# Redesigning a nanobody against bacterial Dps

The target was Dps, a bacterial protein that binds DNA non-specifically, and the binder was a 118-residue nanobody.

Target sequence: MTTKNLIGLDKVASEAISVELNKLLANYQVLYMNTRGYHWNIKGEQFFELHVKFEEIYTDLQTKVDELAERILTVGHTPDHSFSRYLEQSEIKEHIQAYRGKECVSGLVEGFSILVKHQRSILEMAGESNDEGTAALMGDYIREQEKLLWMLNAYLH

Starting nanobody: EVQLVESGGGLVQPGGSLRLSCAASGYTVSSLIMGWYRQAPGKGREFVAAIFRSGSTYYADSVKGRFTISRDNSKNTVYLQMNSLRAEDTAVYYCAAFDSRESNTTYWGQGTQVTVSS

Predicted structure:
């Protein structure tokens, strides 16, 4: 039995990592849809700024969804590709009927906090198993999203 | 050289429980990434659970909530507690160890049969 996958990573570790990447993918998909909802439905004070900002955020999430799915494929596994699986696996919950800026931005802070925490866990797994590619991907997302969290929190306070 | 010996398999009724053990020699289990895999007749080997050096645990969706991997460093042994067993859990269960720090090699046990049948 071969112990390494196509890219030379241990199969025991990479299978565990792929399970966690699929859970992360599910969280991204739910947050992506929530953020599109915020973009569509935002009303009231600072509408123009928030409308544009929410679009920027979900567009970035959409790009990262593809990157995550392709990383799962690269380490030799299949990305989940059904809405029911995403809802089952996601810690982030659907957030409906959010119409006001503070409500929407609070939802984003909660969502990105969950992502950053999960990505730190995956980064640790990747480091333990010599999966520098996954670790680098997680590190990039963490850095970007920590900055975003600071900005979102500045809006709320 | 790491040697892994599984035990604890057997015949059990649906809804029952078993605890598998994997005794390691040659290395300390806490210095390895340890896992359980299973292979049903006519199928490939599939991931069940893993415990990383940090103690963090990970599970396949099909077993999450029913199976628990744990490690006892004093006995140099890794366990798989299997509860609420189903016919679909019938397989040969293999212990695996990955030494990412020295040999970069995966070691496998001989396997232990678990049969879930009414």
């Amino acid at each position: 039995m071969t112990t390494k996958n196509l890219i030379g990573l241990d199969k025991v570790a990479s299978e565990a990592i792929s399970v966690e990447l699929n859970k992360l993918l599910a969280n991204y998909q739910v947050l992506y849809m929530n953020t599109r909802g915020y973009h569509w439905n935002i009303k009231g004070e600072q509408f123009f700024e928030l409308h544009v900002k929410f679009e920027e955020i979900y567009t970035d999430l959409q790009t990262k969804v593809d990157e995550l799915a392709e990383r799962i494929l690269t380490v030799g596994h299949t990305p989940d590709h059904s809405f029911s699986r995403y809802l089952e696996q996601s810690e982030i919950k659907e957030h409906i009927q959010a119409y006001r800026g503070k409500e929407c931005v609070s939802g984003l802070v909660e969502g990105f906090s969950i992502l950053v925490k999960h990505q730190r866990s995956i980064l640790e797994m990747a480091g333990e198993s010599n999966d520098e590619g996954t670790a680098a991907l997680m590190g990039d997302y963490i850095r970007e999203q920590e900055k975003l969290l600071w900005m979102l929190n500045a809006y709320l306070h | 050289e790491v040697q892994l010996v599984e035990s604890g398999g057997g015949l059990v009724q649906p809804g029952g429980s078993l605890r598998l053990s994997c005794a390691a020699s040659g290395y300390t289990v806490s210095s390895l990434i340890m896992g359980w895999y299973r292979q049903a007749p006519g199928k490939g080997r599939e991931f069940v659970a893993a415990i990383f050096r940090s103690g963090s645990t990970y599970y396949a969706d099909s077993v999450k909530g029913r199976f628990t991997i744990s490690r006892d460093n004093s006995k140099n042994t890794v366990y798989l507690q299997m509860n609420s067993l189903r016919a679909e859990d019938t397989a040969v269960y293999y212990c695996a160890a990955f030494d990412s720090r020295e040999s970069n090699t995966t070691y496998w046990g001989q396997g232990t049969q678990v049969t879930v049948s009414s």

Residues are numbered sequentially along each chain, with no antibody numbering scheme. All structures and effects on binding were computed, and none was measured.

The starting design lay across two helical stretches of Dps and their neighboring loops. Its framework residues Tyr37, Arg45, Phe47 and Trp108 covered the target's Met1, Val12, Glu15, Ala16 and Val19. From CDR2, Phe52 and Tyr58 rested on the target's Met125, while Arg53 and Ser54 hydrogen-bonded to its Glu128. CDR3 reached the target's Thr3, Lys4, Asp10 and Asn130.

Each design made two substitutions in the template, the best nanobody so far, and was compared with it.

## Ile at 52, Asp at 58

Isoleucine in place of Phe52, with aspartate in place of Tyr58, was predicted to destabilize the complex severely. Phe52 had covered the target's Ala13, Ala16, Met125 and Glu128, and Tyr58 its Glu20 and Met125. No reliable pose emerged. Removing both rings, and putting an acid near Glu20, may have been too costly. The starting design remained the template.

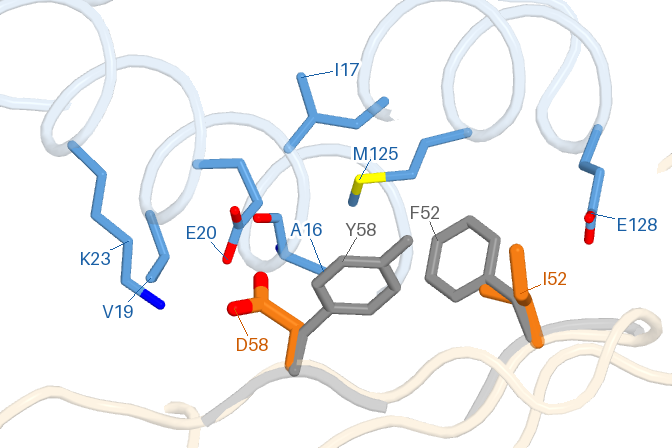
Ile52 and Asp58 overlaid on the earlier pose near target Ala16, Glu20 and Met125, with old side chains gray, new ones orange and target residues blue. The close-ups each come from a single predicted structure, whose polar contacts are dashed; the description keeps to bonds found in a majority of the models.

## Asn at 59, Ser at 106

With asparagine in place of Tyr59 and serine in place of Thr106, the modelled interface improved greatly. Position 59 only grazed the target's Val19, before and after. Serine, essentially threonine without its methyl group, kept the packing on target Thr3 and the hydrogen bond to Asp10. These unchanged contacts did not explain the gain. Both substitutions entered the template.

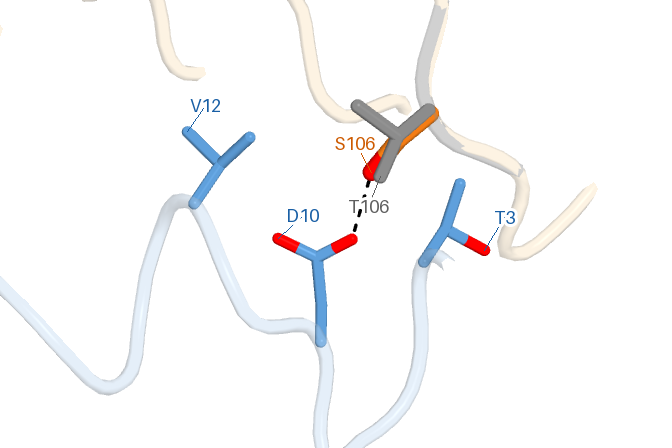
Serine in place of Thr106, beside target Thr3, Asp10 and Val12.

## Lys at 58, Arg at 100

Lysine in place of Tyr58 and arginine in place of Ser100 were expected to hurt badly, and the template was kept. Ser100 had hydrogen-bonded to the backbone of target Glu128 and, through its own backbone, to Asn130. The design could not be placed with confidence. Arginine may have crowded that turn, while lysine lacked the flat face Tyr58 offered target Met125.

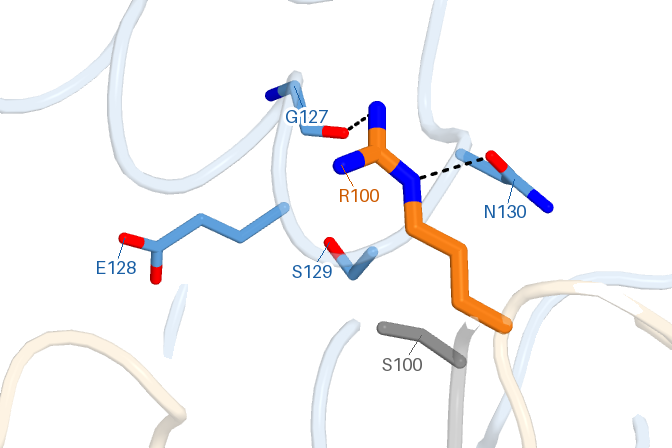
Arginine in place of Ser100, near target Glu128, Ser129 and Asn130.

## Thr at 53, Thr at 106

The modelled interface deteriorated sharply with threonine in place of both Arg53 and Ser106, so neither was retained. Arg53 had packed against target Glu128 and hydrogen-bonded to its backbone, which a short, branched side chain might not manage. The other substitution restored the original residue beside target Asp10. With no dependable pose, their effects could not be separated.

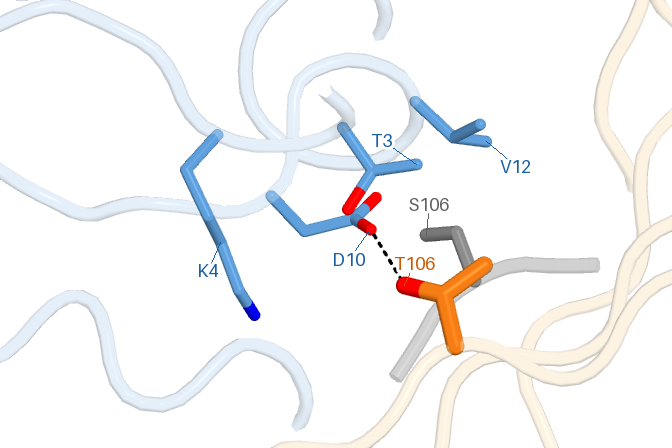
Threonine in place of Ser106, near target Thr3 and Asp10.

## Ser at 52, Asn at 100

Serine in place of Phe52, alongside asparagine in place of Ser100, was predicted to destabilize the complex strongly. The binding position became uncertain. Serine was probably too small and polar to cover the target's Ala13, Ala16 and Met125, and asparagine may have disturbed the bond to its Glu128 backbone. The template stood.

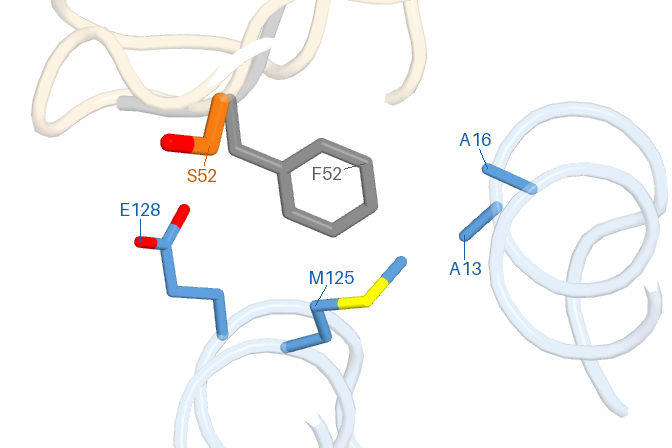
Ser52 overlaid on the earlier pose, among target Ala13, Ala16, Met125 and Glu128.

## Ala at 100, Pro at 104

Alanine in place of Ser100 and proline in place of Asn104 were expected to hurt considerably, and both were dropped. No convincing pose was found. Alanine had no hydroxyl to offer the target's Glu128 backbone. Proline, which restricts the chain and lacks an amide hydrogen, may have upset the backbone bond from position 104 to target Lys4.

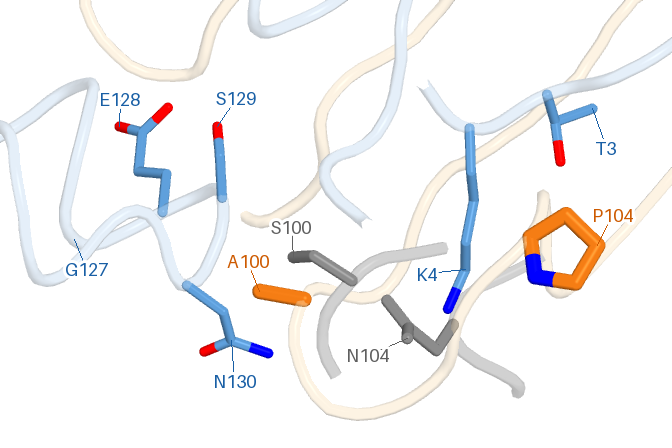
Ala100 and Pro104 with target Lys4, Glu128 and Asn130.

## Arg at 54, Trp at 58

Arginine in place of Ser54, with tryptophan in place of Tyr58, made the modelled interface deteriorate markedly. Ser54 had hydrogen-bonded to target Glu128, and Tyr58 had lain against Glu20 and Met125. An opposite charge and a larger ring might seem to suit those partners, but the design found no settled pose, perhaps for reasons of shape. The template was unchanged.

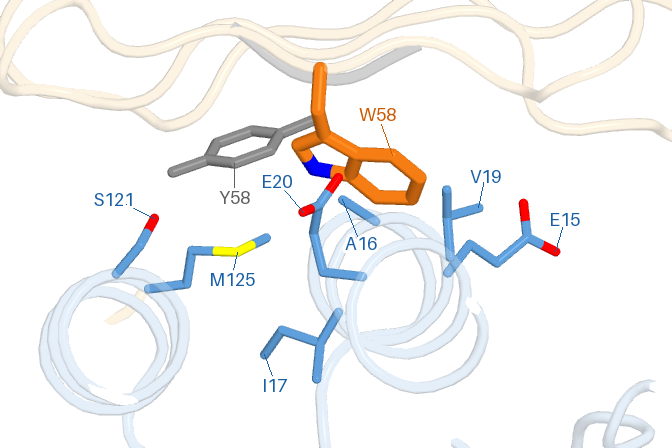
Trp58 overlaid on the earlier pose, near target Glu20, Ser121 and Met125.

## Arg at 33, Ile at 54

Arginine in place of Ile33 and isoleucine in place of Ser54 were predicted to destabilize the complex, and were set aside. Position 33 traded packing on target Glu128 and Ser129 for a salt bridge to Asp10. Ile54 lost the hydrogen bonds to Glu128 and leaned on target Ser121, Glu124 and Met125.

The nanobody shifted, gaining a salt bridge from Arg53 to Glu128 but losing framework contacts with the target's Met1, Glu15 and Val12 backbone. The new charge pairs apparently did not compensate.

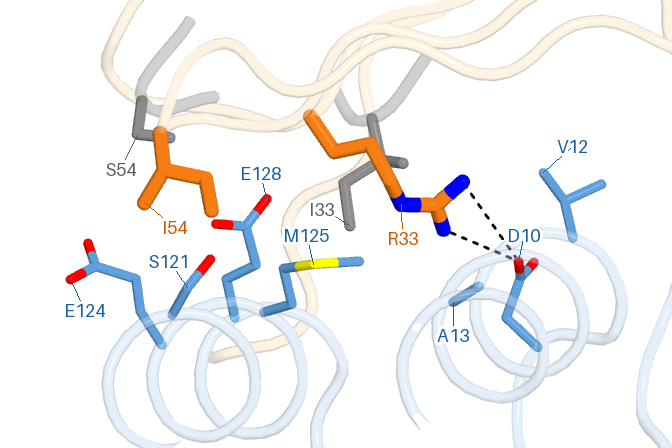
Arg33 and Ile54 with target Asp10, Glu124, Met125 and Glu128.

## Tyr at 52, Leu at 98

A large destabilization was predicted for tyrosine in place of Phe52 with leucine in place of Phe98. Phe98 had spanned the target's Asp10, Val12, Ala13 and Ser129, and the new design had no trustworthy pose. Leucine may have covered too little, or the added hydroxyl at 52 may have suited its largely nonpolar patch poorly. Neither was carried forward.

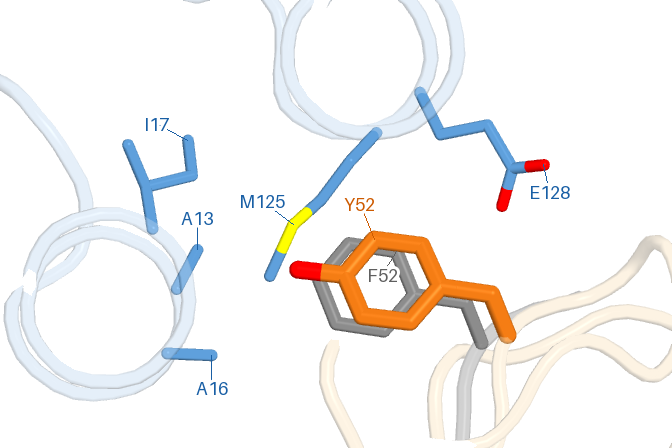
Tyrosine in place of Phe52, near target Ala13, Ala16 and Met125.

## Gln at 52, Met at 98

Glutamine in place of Phe52 and methionine in place of Phe98 were expected to hurt severely, leaving the template as it was. Both rings had touched target Ala13, and without them the placement was unreliable. Flexible chains probably made poor stand-ins for flat rings over such small target side chains.

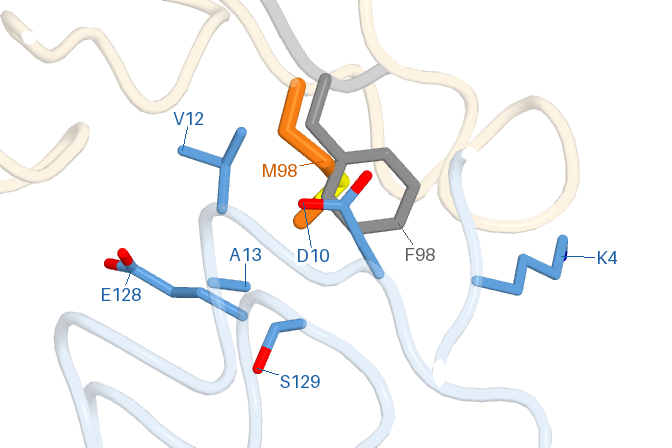
Methionine in place of Phe98, near target Asp10, Val12, Ala13 and Ser129.

## Ala at 54, His at 104

The modelled interface deteriorated with alanine in place of Ser54 and histidine in place of Asn104. His104 preserved the backbone bond to target Lys4, but Ala54 lost both kinds of hydrogen bond to target Glu128 and merely brushed it and Glu124. That loss seemed the likelier cause. The pair was discarded.

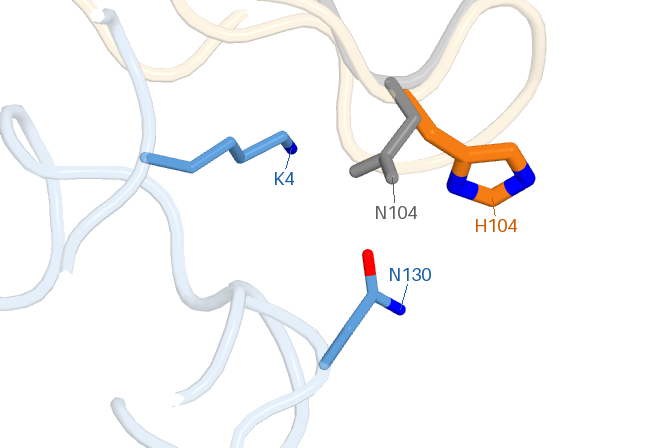
Histidine in place of Asn104, beside target Lys4 and Asn130.

## His at 54, Tyr at 98

Histidine in place of Ser54, together with tyrosine in place of Phe98, was predicted to stabilize the complex, and this design became the template. His54 kept the hydrogen bonds to target Glu128 and added packing against it and Glu124. Tyr98 still covered target Asp10, Ala13 and Ser129, no longer Val12, and gained a hydrogen bond to Asn130.

The nanobody's Lys64 also ceased to sit near the like-charged target Lys23. Either substitution could have helped, since each added a contact while preserving most of the old ones.

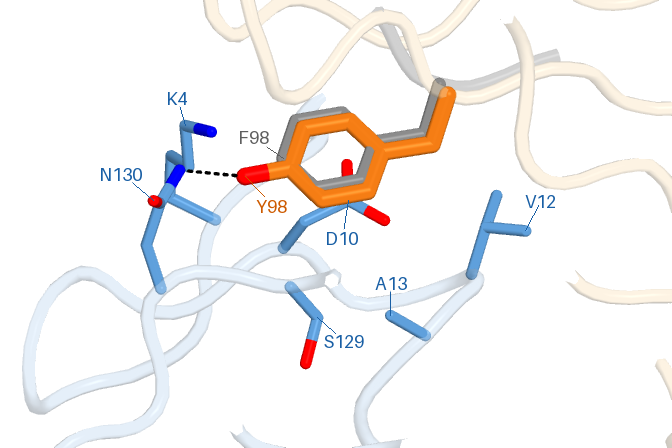
Tyrosine in place of Phe98, with target Asp10, Ala13, Ser129 and Asn130.

## Leu at 53, Tyr at 106

Leucine in place of Arg53 and tyrosine in place of Ser106 were expected to hurt, and were not adopted. Leu53 still touched target Glu128 but lost the bond to its backbone. Tyr106 kept the hydrogen bond to target Asp10, yet the nanobody moved, perhaps to accommodate the ring. Its Asp61 lost a salt bridge to target Arg85, and Tyr98 left target Ala13.

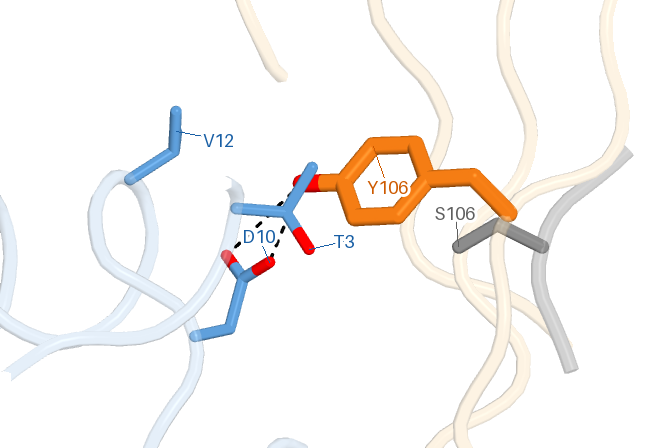
Tyr106 near target Thr3, Asp10 and Val12, with the old binder overlaid on the new pose.

## Lys at 53, Trp at 104

With lysine in place of Arg53 and tryptophan in place of Asn104, the modelled interface deteriorated steeply, and no credible pose remained. Lysine kept the charge near target Glu128 but lacked arginine's spread of hydrogen-bond donors. Tryptophan probably could not reproduce the asparagine side chain's bond to target Lys4. The template stayed.

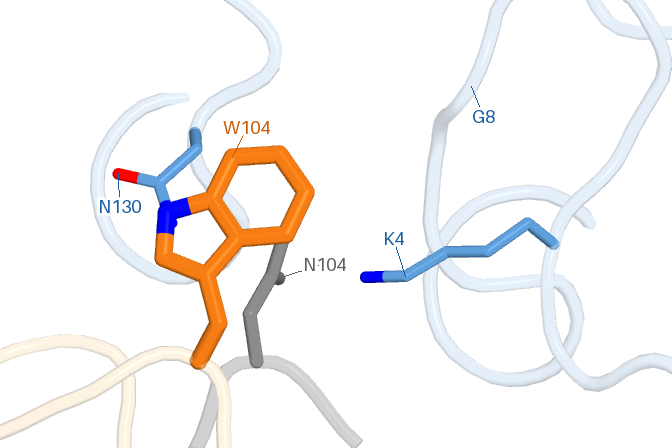
Tryptophan in place of Asn104, near target Lys4, Gly8 and Asn130.

## Phe at 98, Phe at 104

Phenylalanine in place of both Tyr98 and Asn104 was predicted to destabilize the complex greatly, so the template held. The pose was unresolved, and the polar groups that had bonded to target Asn130 and Lys4 were gone. Because earlier templates had tolerated Phe98, position 104 was the stronger suspect.

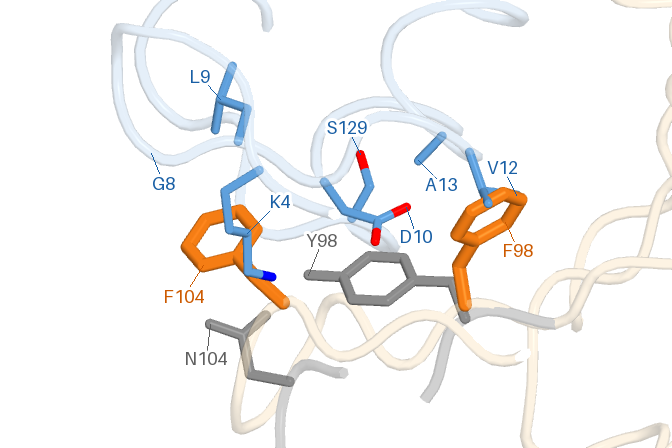
Phe98 and Phe104 overlaid on the earlier pose, near target Lys4, Asp10 and Ser129.

## Ile at 53, Val at 98

Isoleucine in place of Arg53 and valine in place of Tyr98 were expected to hurt a great deal. Like leucine, Ile53 lost the bond to the target's Glu128 backbone. Val98 touched target Asp10 and Val12 but no longer reached Ala13, Ser129 or Asn130. New hydrogen bonds from the nanobody's Ser103 and Asn104 apparently could not offset this, and the design was dropped.

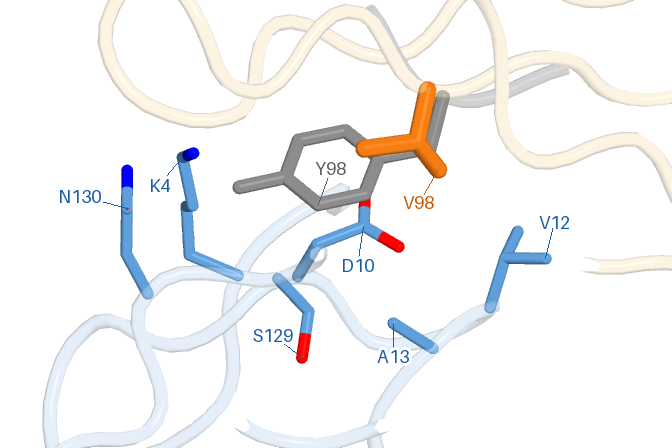
Valine in place of Tyr98, with target Asp10, Val12, Ala13 and Asn130.

## Ala at 57, Tyr at 59

Alanine in place of Thr57 and tyrosine in place of Asn59 improved the modelled interface, and both were kept. Position 57 had no lasting target contact in either form. The restored Tyr59 only skimmed target Val19 and Lys23, and the nanobody's Lys64 again approached Lys23. The contacts did not account for the gain, though an effect on CDR2's shape was possible.

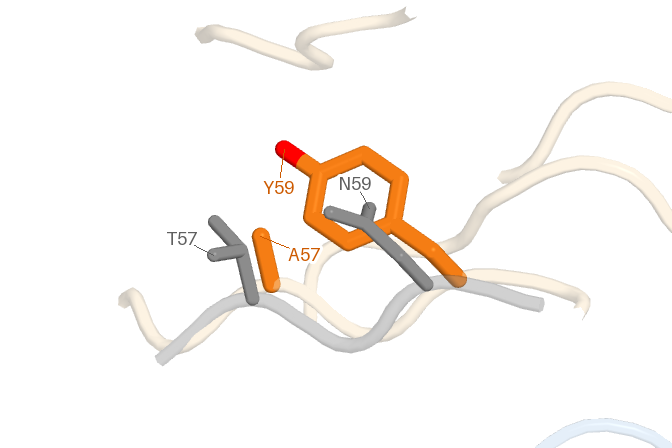
Tyrosine in place of Asn59 and alanine in place of Thr57, with no target residue close enough to draw.

## The resulting nanobody

That design was the best overall, with a confidently modelled interface and a large predicted improvement over the start. It differed by His54, Ala57, Tyr98 and Ser106, none of which was tested alone.

Final nanobody: EVQLVESGGGLVQPGGSLRLSCAASGYTVSSLIMGWYRQAPGKGREFVAAIFRHGSAYYADSVKGRFTISRDNSKNTVYLQMNSLRAEDTAVYYCAAYDSRESNTSYWGQGTQVTVSS

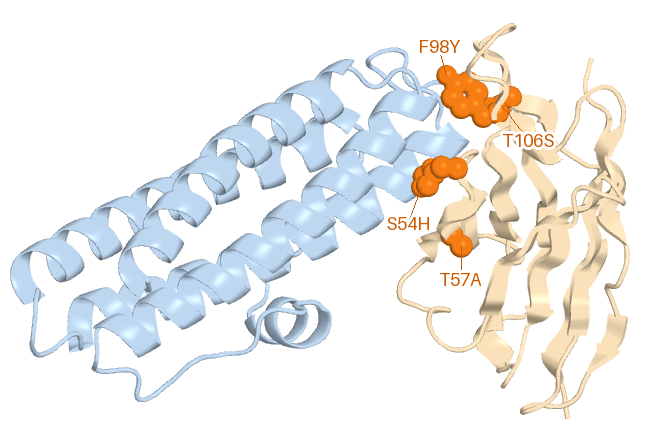
The whole final complex, with Dps pale blue, the nanobody pale orange and side chains that differ from the start as orange spheres.

## What Dps wants from a binder

The predictions favored rings over the target's helices: Phe52 on Ala13, Ala16 and Met125, Tyr58 on Glu20 and Met125, and Tyr98 across Asp10, Ala13 and Ser129, with a hydrogen bond to Asn130. Beside them, the nanobody's framework covered the target's Met1, Val12 and Val19 and paired Asp61 with target Arg85.

Target Glu128 was the polar hub, best served by arginine at binder position 53, a hydrogen-bonding histidine or serine at 54, and serine at 100. Near the target's N-terminus, the preferred designs used small polar residues, with Asn104 bonding to Lys4 and Ser106 to Asp10.

Although paired substitutions left individual effects uncertain, the predictions argued against replacing Phe52 or Tyr58, losing the ring at 98, giving up hydrogen bonds to Glu128, or putting bulky rings at 104 and 106. They also gave no support to adding positive charge simply because the target surface was acidic.